# Minibinder against a GIY-YIG catalytic domain-containing protein

The target is a GIY-YIG catalytic domain-containing protein; the chain modeled here may be one domain of it. GIY-YIG domains are best known from nucleases. All structures and binding outcomes on this page are computed by a prediction model, and no assay has tested them.

Target sequence: MERVIYVGDAKDVIKRILTNHCRGNVEGSAFRKHVAESMGYKIKTTYRSSGSKKVRIDHPNPSEAEKKITAYIRSGKWKYVICDSYEEAHDFQWYVIERLKPLLNKDCKAWNSKNFQRCQILLNQLESSKALDCEQLKNALSGPGVYVFYHTENLNYLGDK

Starting minibinder: NLRELIRDILEEFEMFVRFMFQRFDEFFEDFASSGGPNGGDDEEFRKKFNAFMADIMDDFEEFMADVRRRFRNQ

Predicted starting complex, target first:
């Protein structure tokens, strides 16, 4: 059974999924960071000389840990919807989190919709869309929007291997 | 084996480069949004760009250190 794992927004949905979530590291993706923590990995925060935050997996072989996270994410499925603007997408994201209760979205905010009917339309479009993997997303039209990640595998058991 | 390690490193390098291009796009988009060349101080831009490039170089050196470590362990 597929579960709703994570919900996010972006100015460029396809780029965010393919560049930040389906590859990269935990610094570039809060989603990857949450997956890592759910697998039992520890996260280390340090600072660059510029003062910017550097976030890495605290592991003797971080590249191998990131590879496992990538494999998990690439074996899942995505749905998304393009919104009229990033501002709409950001508002709609909270509506989706409240309704779908994704496993990894830890923030809970009171959401008061100014566009409740619009959010209902967008959620219907999102839920009726075809679930796509990372390879299929390479050819998708992009724009500001909201995306949802689905997976069948539980996350609570891979950290010591 | 060595062949698989090299392939893995090349794939990771491609990913690193693509991620760096995204960071450049975001930097220049943030600059344009905050006033850009028409509204910004050239010295402030130069300071921000130098700090950004230092972060890029730090991350590249970190990547290369990891590559060197993996080769030593073969």
């Amino acid at each position: 059974m597929e579960r709703v794992i994570y919900v996010g927004d972006a100015k460029d949905v396809i780029k965010r999924i393919l560049t930040n979530h389906c590859r990269g590291n935990v610094e570039g993706s809060a989603f990857r960071k949450h997956v890592a923590e759910s697998m039992g990995y520890k996260i280390k925060t340090t600072y660059r000389s510029s003062g910017s935050k550097k976030v890495r997996i605290d592991h003797p072989n971080p590249s191998e840990a990131e590879k496992k996270i990538t494999a998990y994410i690439r074996s899942g499925k995505w749905k998304y919807v393009i919104c009229d603007s990033y501002e709409e997408a950001h508002d709609f994201q909270w509506y989706v989190i409240e309704r779908l209760k994704p496993l990894l979205n830890k923030d809970c905010k009171a959401w008061n919709s100014k566009n409740f009917q619009r959010c209902q339309i967008l959620l219907n479009q999102l839920e009726s869309s075809k679930a796509l993997d990372c390879e299929q997303l390479k050819n998708a039209l992009s724009g500001p929007g909201v995306y949802v990640f689905y997976h069948t595998e539980n996350l609570n058991y891979l950290g010591d291997k | 084996n060595l062949r698989e390690l090299i392939r893995d490193i090349l794939e990771e390098f491609e990913m690193f480069v693509r991620f760096m291009f995204q960071r450049f796009d975001e930097f220049f988009e943030d600059f344009a949004s905050s006033g850009g060349p028409n509204g910004g101080d050239d010295e402030e831009f130069r300071k921000k760009f130098n700090a950004f490039m230092a972060d890029i170089m730090d991350d590249f050196e970190e990547f290369m250190a990891d590559v060197r470590r993996r080769f030593r362990n073969q």

## The site

The target face is mostly basic. Lys15 and Lys67 lie on helices, Arg23 in a loop beside Gly24 and Asn25, and Arg48, Lys54 and Arg56 on strands. Ser49, Ser50, Ser52 and Ser63 add polar spots, and Glu27 is an acidic exception.

The binder covers this face with two helices rich in Asp and Glu. In the starting model, helix 1 runs past target Lys67, Arg23, Thr19 and Lys15, while helix 2 covers Arg48, Arg56 and Ser63. Each mutant below is built on the incumbent, the best design so far, and its substitutions are carried forward only if it takes that place.

## Helix 1 at the Arg23 loop, helix 2 at the Arg48 strand

The first mutant carries M15R on helix 1 and D58Y on helix 2. Met15 packs against target Arg23, and Asp58 only grazes Arg48 and Ser49. M15R and D58Y binding outlook: predicted likely negative, by a wide margin. The incumbent stays. The model finds no reliable pose, so the new contacts cannot be read. One probable factor is that M15R sets a positive charge near target Arg23.

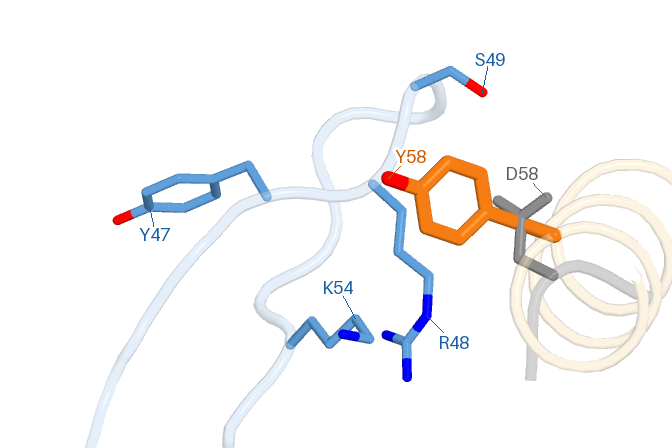
Close-up of D58Y, with the old side chain in gray, the new one in orange and target Tyr47, Arg48, Ser49 and Lys54 in blue. These views use one predicted model apiece and draw its polar contacts as dashes; only those that persist from model to model count as bonds in the text.

Another mutant pairs R18P with F19H, neighbors on helix 1. Arg18 packs on target Arg23 despite the like charge, and Phe19 packs on Thr19. Modeling suggests that, upon R18P and F19H, the binder retains its predicted affinity for the target, and the incumbent stays. Pro18 still packs on Arg23, while His19 lightly touches Thr19, Gly24 and Asn25. Relief from the like charge may offset the thinner contact at 19.

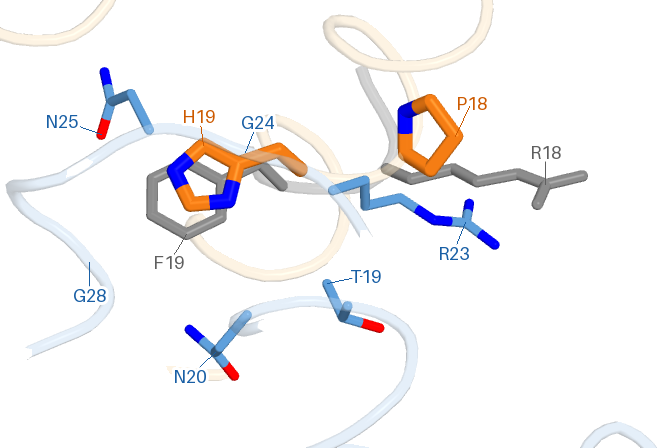
Close-up of R18P and F19H, with target Thr19, Asn20, Arg23, Gly24, Asn25 and Gly28.

The next mutant combines R18S, Q22M and D25L on helix 1 with D58S on helix 2. Arg18 lies on target Arg23, Gln22 packs on Lys15 and Thr19 and hydrogen-bonds Asn20, Asp25 forms a salt bridge with Lys15, and Asp58 grazes Arg48 and Ser49. Scoring R18S, Q22M, D25L and D58S suggests poorer predicted binding to the target, so the incumbent stays. Ser18 and Leu25 hold no steady contact, Met22 just reaches Lys15, and Ser58 brushes Lys54. Losing the charge pairing at Lys15 probably contributes, though the four changes cannot be separated.

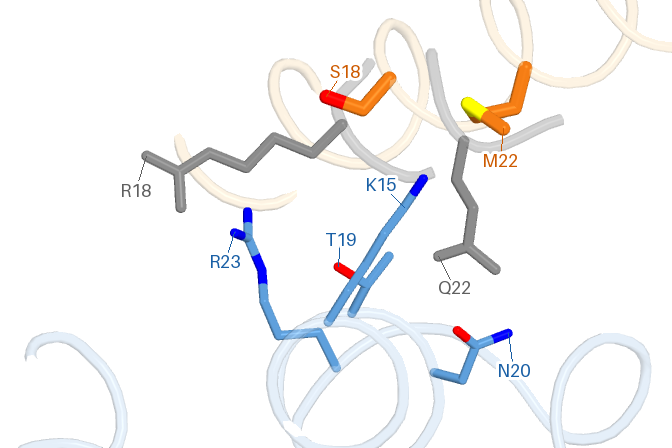
Close-up of R18S and Q22M, with target Lys15, Thr19, Asn20 and Arg23.

F19Y on helix 1 comes with A51T on helix 2. Phe19 packs on target Thr19, and Ala51 lightly touches Ser50. For the F19Y and A51T variant, the predicted binding affinity holds steady; the incumbent stays. Tyr19 makes slight contact with Asn25, Glu27 and Gly28, and Thr51 touches Ser50 much as Ala51 did. Elsewhere, Gln22 loses its packing on Lys15 and its hydrogen bond to Asn20, and Glu62 no longer packs on Arg56. These losses do not explain an unchanged result.

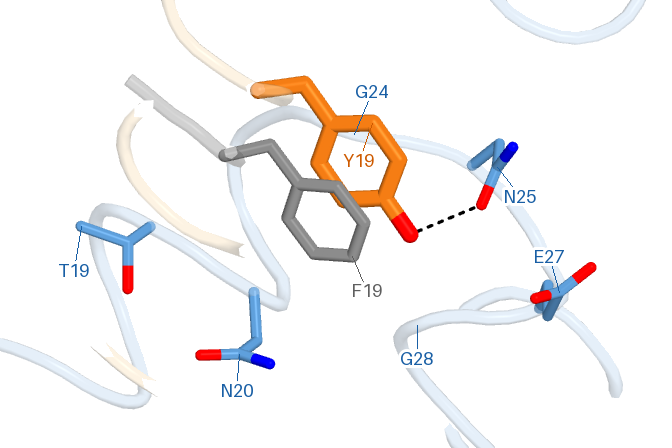
Close-up of F19Y, with target Thr19, Asn20, Gly24, Asn25, Glu27 and Gly28.

## Helix 2 along Arg56 and Ser63

Four substitutions fall on helix 2: D58I, E62Y, R69I and R70K. Asp58 grazes target Arg48 and Ser49, Glu62 packs on Arg56 and forms a salt bridge with it, Arg69 hydrogen-bonds Asn61, and Arg70 skims Ser63. D58I, E62Y, R69I and R70K binding outlook: predicted likely negative, and strongly so. The incumbent stays. No dependable pose emerges. The mutant removes two acids from a basic surface, which probably hurts.

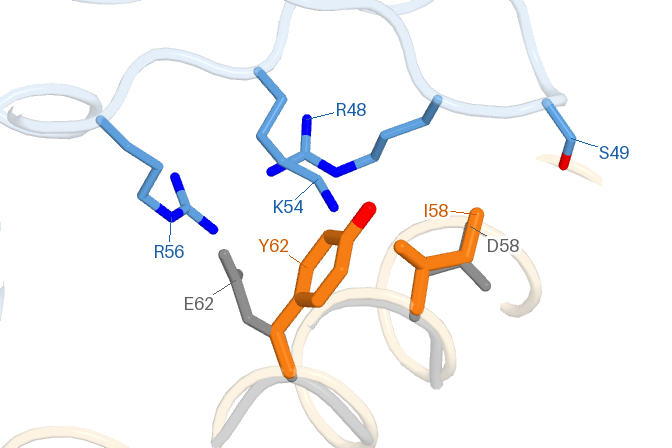
Close-up of D58I and E62Y, laid onto the earlier design's pose, with target Arg48, Ser49, Lys54 and Arg56.

A smaller set joins D25L on helix 1 to E62I on helix 2. Asp25 pairs with target Lys15, and Glu62 with Arg56. Modeling suggests that, upon D25L and E62I, the binder loses much of its predicted affinity for the target, and the incumbent stays. Again the model commits to no pose. Neither Leu nor Ile can form a salt bridge, a likely reason for the drop, but the two positions are not separated.

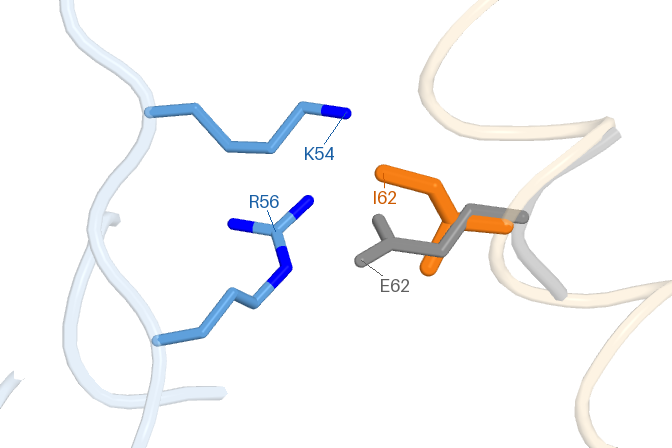
Close-up of E62I, laid onto the earlier design's pose, with target Lys54 and Arg56.

M15W on helix 1 is then combined with D59E, D66P and R69M on helix 2. Met15 packs on target Arg23, Asp59 bridges Arg48 and Arg56, Asp66 hydrogen-bonds Ser63, and Arg69 hydrogen-bonds Asn61. Scoring M15W, D59E, D66P and R69M suggests essentially unchanged predicted binding to the target; the incumbent stays. The pose shifts. Trp15 packs on Thr19, Gly24 and Asn25, Glu59 keeps both salt bridges, Pro66 grazes Ser63, and Met69 has no steady partner. Binder Glu11 gains a salt bridge with target Arg23, while Asp8 loses its own with Lys67 and Gln22 lets go of Lys15 and Asn20. Gains and losses may roughly cancel.

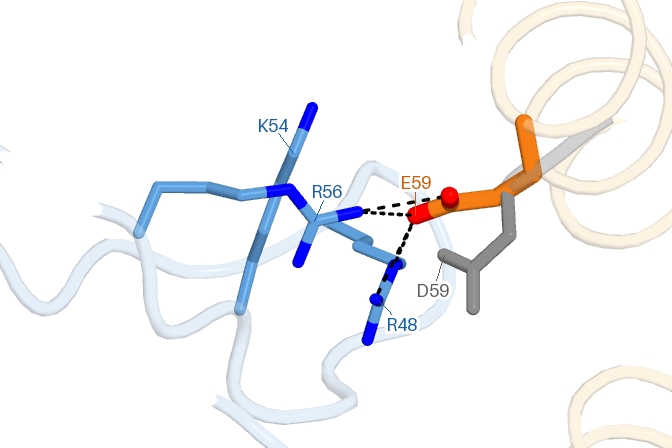
Close-up of D59E, with target Arg48, Lys54 and Arg56.

## Both helices around Arg48, Lys15 and Ser63

E12D, Q22M and R23W on helix 1 are joined by D55Q on helix 2. Glu12 skims target Ser63, Gln22 contacts Lys15, Thr19 and Asn20, and binder Arg23 sits near the like charge of target Arg48. Asp55 packs on Arg48 and hydrogen-bonds Ser50 and Ser52. For the E12D, Q22M, R23W and D55Q variant, the predicted binding affinity declines sharply, and the incumbent stays. No trustworthy pose is available. D55Q removes a negative charge beside Arg48, which may be part of the cause.

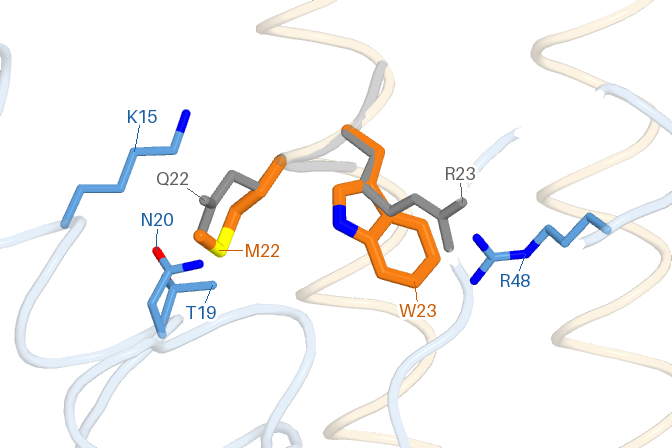
Close-up of Q22M and R23W, laid onto the earlier design's pose, with target Lys15, Thr19, Asn20 and Arg48.

Another mutant has F19Y, R23Q and E29K on helix 1 and R70E on helix 2. Phe19 packs on target Thr19, binder Arg23 lies near target Arg48, Glu29 grazes Lys11, and Arg70 grazes Ser63. F19Y, R23Q, E29K and R70E binding outlook: predicted likely negative. The incumbent stays. Glu70 gains a salt bridge with Lys67, but Asp8 loses the one it had there, and Asp66 loses its hydrogen bond to Ser63. Tyr19, Gln23 and Lys29 hold nothing steadily. E29K also places a positive charge in a lysine-rich area, a plausible handicap.

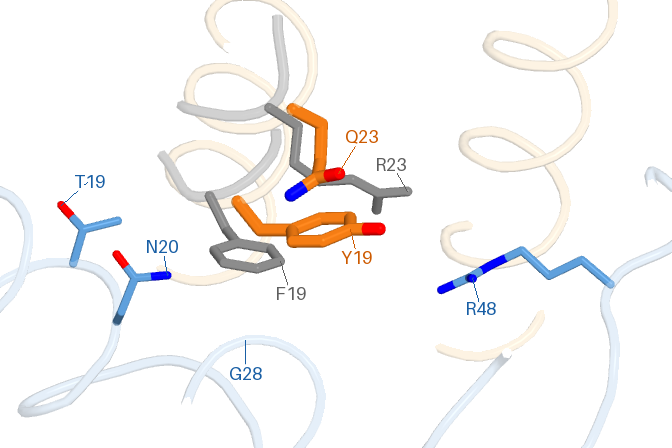
Close-up of F19Y and R23Q, with target Thr19, Asn20, Gly28 and Arg48.

E12Y on helix 1 is paired with D59E on helix 2. Glu12 lightly touches target Ser63, and Asp59 bridges Arg48 and Arg56. Modeling suggests that, upon E12Y and D59E, the binder loses a large share of its predicted affinity for the target; the incumbent stays. The pose is unreliable. Since D59E also appears in a mutant predicted to hold level, the bulky, uncharged Tyr12 is the likelier problem, though it is not isolated.

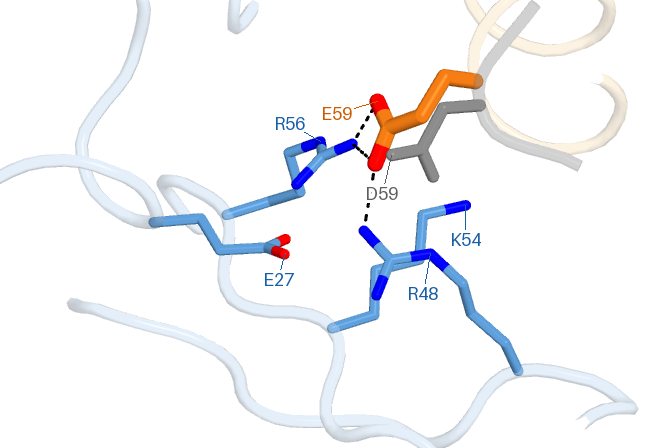
Close-up of D59E, with target Glu27, Arg48, Lys54 and Arg56.

## Position 18 at Arg23, with helix 2 at Arg56 and Ser63

R18Q on helix 1 accompanies E62L on helix 2. Arg18 packs on target Arg23, and Glu62 both packs on and bridges Arg56. Scoring R18Q and E62L suggests far poorer predicted binding to the target, so the incumbent stays. There is no confident placement to inspect. Leu62 cannot replace the lost charge pairing, which probably matters.

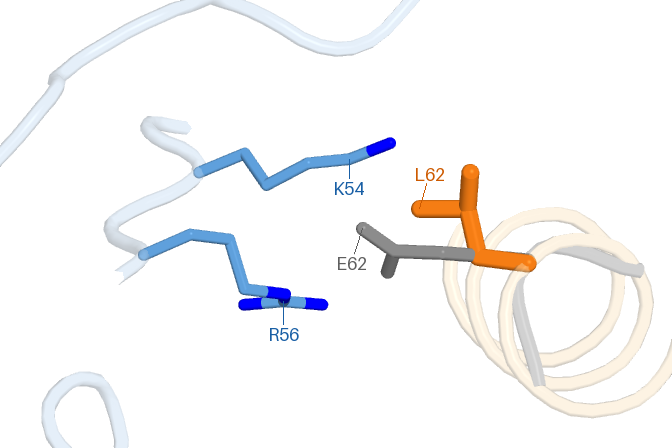
Close-up of E62L, laid onto the earlier design's pose, with target Lys54 and Arg56.

The same two positions now change as R18E and E62R, starting from the same contacts with target Arg23 and Arg56. For the R18E and E62R variant, the predicted binding affinity declines heavily, and the incumbent stays. The model gives no firm pose. Arg62 would face a basic patch with a like charge, a probable penalty that Glu18 does not make up for.

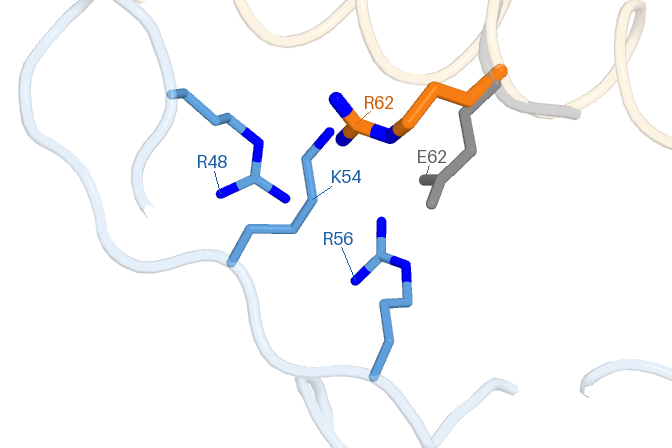
Close-up of E62R, laid onto the earlier design's pose, with target Arg48, Lys54 and Arg56.

R18H on helix 1 is combined with D66S on helix 2. Arg18 packs on target Arg23 despite the like charge, and Asp66 hydrogen-bonds Ser63. R18H and D66S binding outlook: predicted likely positive. This mutant becomes the incumbent, and both substitutions are carried forward. His18 still packs on Arg23 and now hydrogen-bonds it, while Ser66 has no steady contact. The pose shifts: Glu11 bridges Lys67 in place of Asp8, Glu14 bridges Arg23, and Met15 moves from Arg23 to Ser63. Gln22 no longer packs on Lys15. The new acid-to-base pairings may explain the gain, but the pair is not separated.

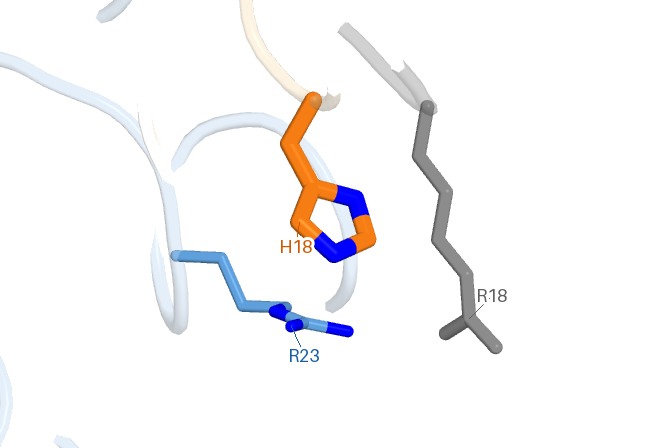
Close-up of R18H, with target Arg23.

## From the lysines to the serine strand

On this incumbent, E12K, Q22P and E29Q change helix 1 and D59E changes helix 2. Glu12 packs on target Ser63, Gln22 on Asn20, Glu29 bridges Lys15, and Asp59 bridges Arg48 and Arg56. Modeling suggests that, upon E12K, Q22P, E29Q and D59E, the binder loses predicted affinity for the target; the incumbent stays. Lys12 and Gln29 have no steady contact, and Pro22 packs on Thr19. Glu59 keeps its bridges but comes near target Glu27. Glu62 gains a bridge to Lys54, while Glu14 loses Arg23. Less negative charge on helix 1 is a likely factor.

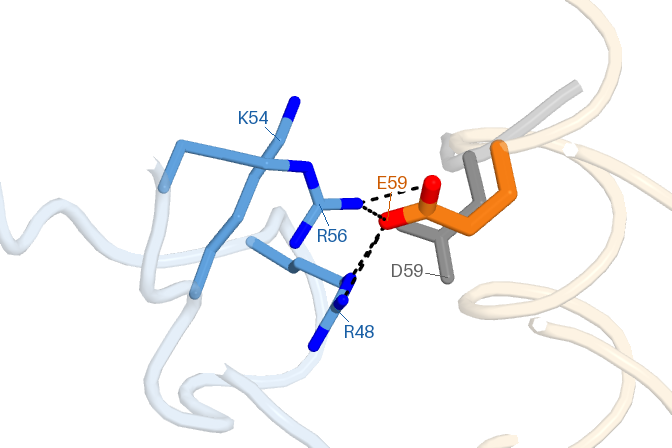
Close-up of D59E, with target Arg48, Lys54 and Arg56.

M15L on helix 1 is paired with D55A on helix 2. Met15 packs on target Ser63, while Asp55 packs on Arg48 and hydrogen-bonds Ser50 and Ser52. Scoring M15L and D55A suggests poorer predicted binding to the target, and the incumbent stays. Leu15 barely reaches Arg23, and Ala55 only grazes its former partners. Glu26 gains a hydrogen bond to Asn20, and Glu62 a bridge to Lys54. Ala55 has neither charge nor a polar group to offer, which probably outweighs those gains.

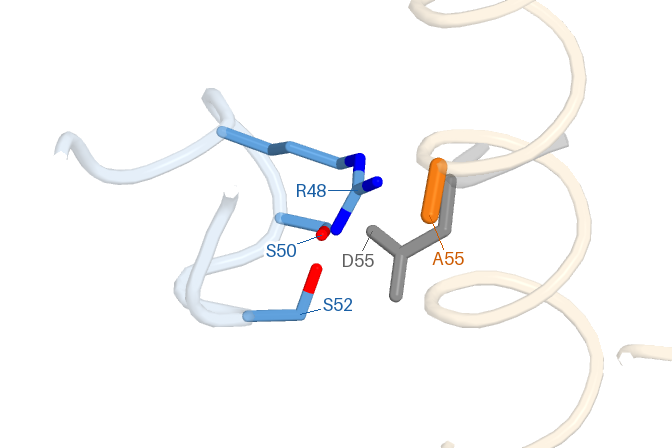
Close-up of D55A, with target Arg48, Ser50 and Ser52.

D8Y, Q22N and E26I on helix 1 come with E62Y on helix 2. Asp8 sits near the like charge of target Glu64, Gln22 packs on Asn20, Glu26 grazes Asn20, and Glu62 bridges Arg56. For the D8Y, Q22N, E26I and E62Y variant, the predicted binding affinity declines by a large amount; the incumbent stays. No pose can be trusted. Losing the acid opposite Arg56 is one plausible contributor.

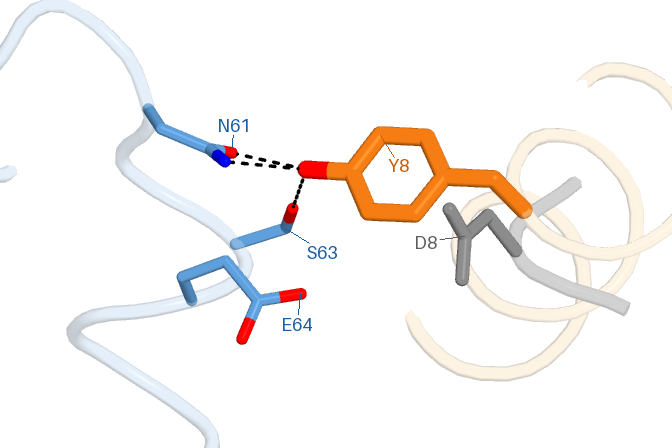
Close-up of D8Y, with target Asn61, Ser63 and Glu64.

E11Q and R23Q on helix 1 join A51L and E62Q on helix 2. Glu11 bridges target Lys67, binder Arg23 sits near target Arg48, Ala51 grazes Ser50, and Glu62 bridges Arg56. E11Q, R23Q, A51L and E62Q binding outlook: predicted likely negative, by a large margin. The incumbent stays. Gln11 still packs on and hydrogen-bonds Lys67, and Gln62 hydrogen-bonds Lys54, but Gln23 and Leu51 hold nothing steadily. Asp59 gains a bridge to Lys54 as Asp58 loses one, and Glu14 loses Arg23. Neutral Gln probably pairs less well than Glu with these basic residues.

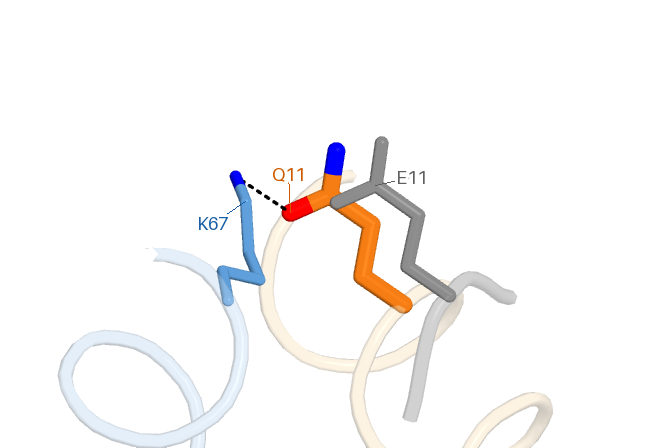
Close-up of E11Q, with target Lys67.

D8S, E12D and F19V on helix 1 are combined with D58E on helix 2. Asp8 lies near target Glu64, Glu12 packs on Ser63, Phe19 packs on Asn25 and Glu27, and Asp58 packs on Arg48 and bridges Lys54. Modeling suggests that, upon D8S, E12D, F19V and D58E, the binder gains predicted affinity for the target. This mutant becomes the incumbent, with all four substitutions carried forward. Ser8 grazes Lys67, Asp12 bridges Lys67 and hydrogen-bonds Ser63, and Val19 packs on Gly24 and Asn25. Glu58 stays on Arg48 and hydrogen-bonds both the side chain and backbone of Ser49. Met15 moves from Ser63 to Gly24, Gln22 gains packing on Thr19, and Glu26 hydrogen-bonds Asn20. The added polar and charged contacts fit the gain, without showing which change matters most.

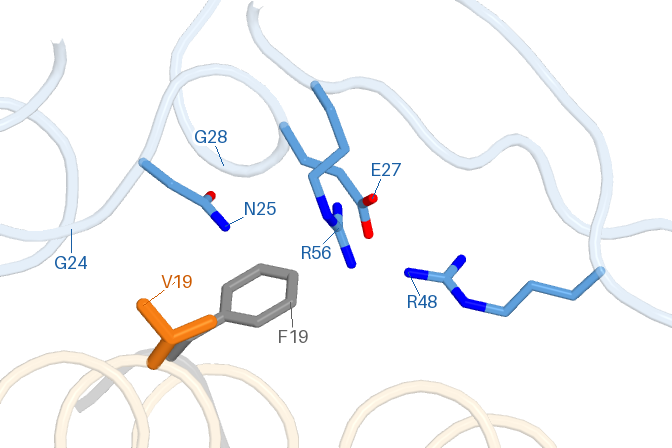
Close-up of F19V, with target Gly24, Asn25, Glu27, Gly28, Arg48 and Arg56.

## The complete interface

The best design overall is this last incumbent, carrying D8S, E12D, R18H, F19V, D58E and D66S. It is predicted to bind far better than the starting design, with a confident modeled interface.

Final minibinder: NLRELIRSILEDFEMFVHVMFQRFDEFFEDFASSGGPNGGDDEEFRKKFNAFMADIMEDFEEFMASVRRRFRNQ

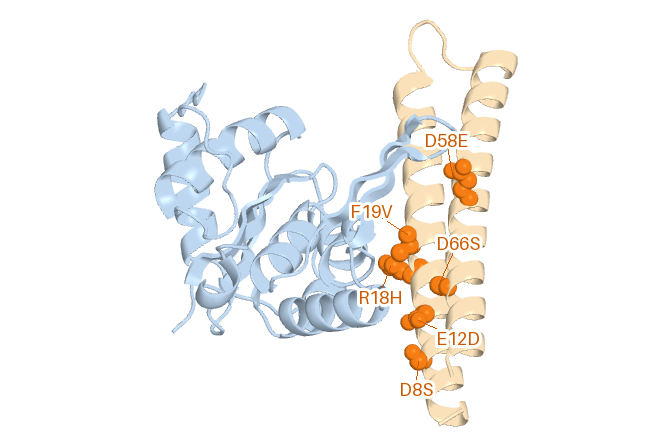
The whole final complex, with the target in pale blue, the binder in pale orange and the side chains that differ from the start as orange spheres.

## What this target wants from a binder

The predictions favor acids placed against the basic patches. On helix 2, Glu62 is the most consistent case: every mutant that replaces it, whether with Tyr, Ile, Leu, Arg or Gln, is predicted to be far worse, though always alongside other changes. Asp55 suits Arg48 and the serines, and both mutants that replace it lose ground. Position 59 keeps its salt bridges as Asp or Glu wherever the pose is readable. Glu58 fits Arg48 and Ser49 in the final model.

On helix 1, the predictions favor keeping acids at 11, 25 and 29 for Lys67 and Lys15. Position 12 does best as Asp in the final design, yet E12D also appears in a failing group, so its value depends on context.

Around the Arg23 loop, His18 is the only replacement at that position found in an improved mutant. Position 19 tolerates several side chains, with small Val in the final design. Met15 and Gln22 are best left alone on present evidence, although Trp15 appears in a mutant that holds level. Binder Arg23 is a puzzle: it faces target Arg48, yet every group that replaces it is predicted to do worse, and the contacts do not say why.

What to avoid, then, is putting basic or greasy side chains where an acid meets Lys or Arg, and trading those acids for neutral look-alikes. Most substitutions were tested in groups, so these remain leanings rather than rules.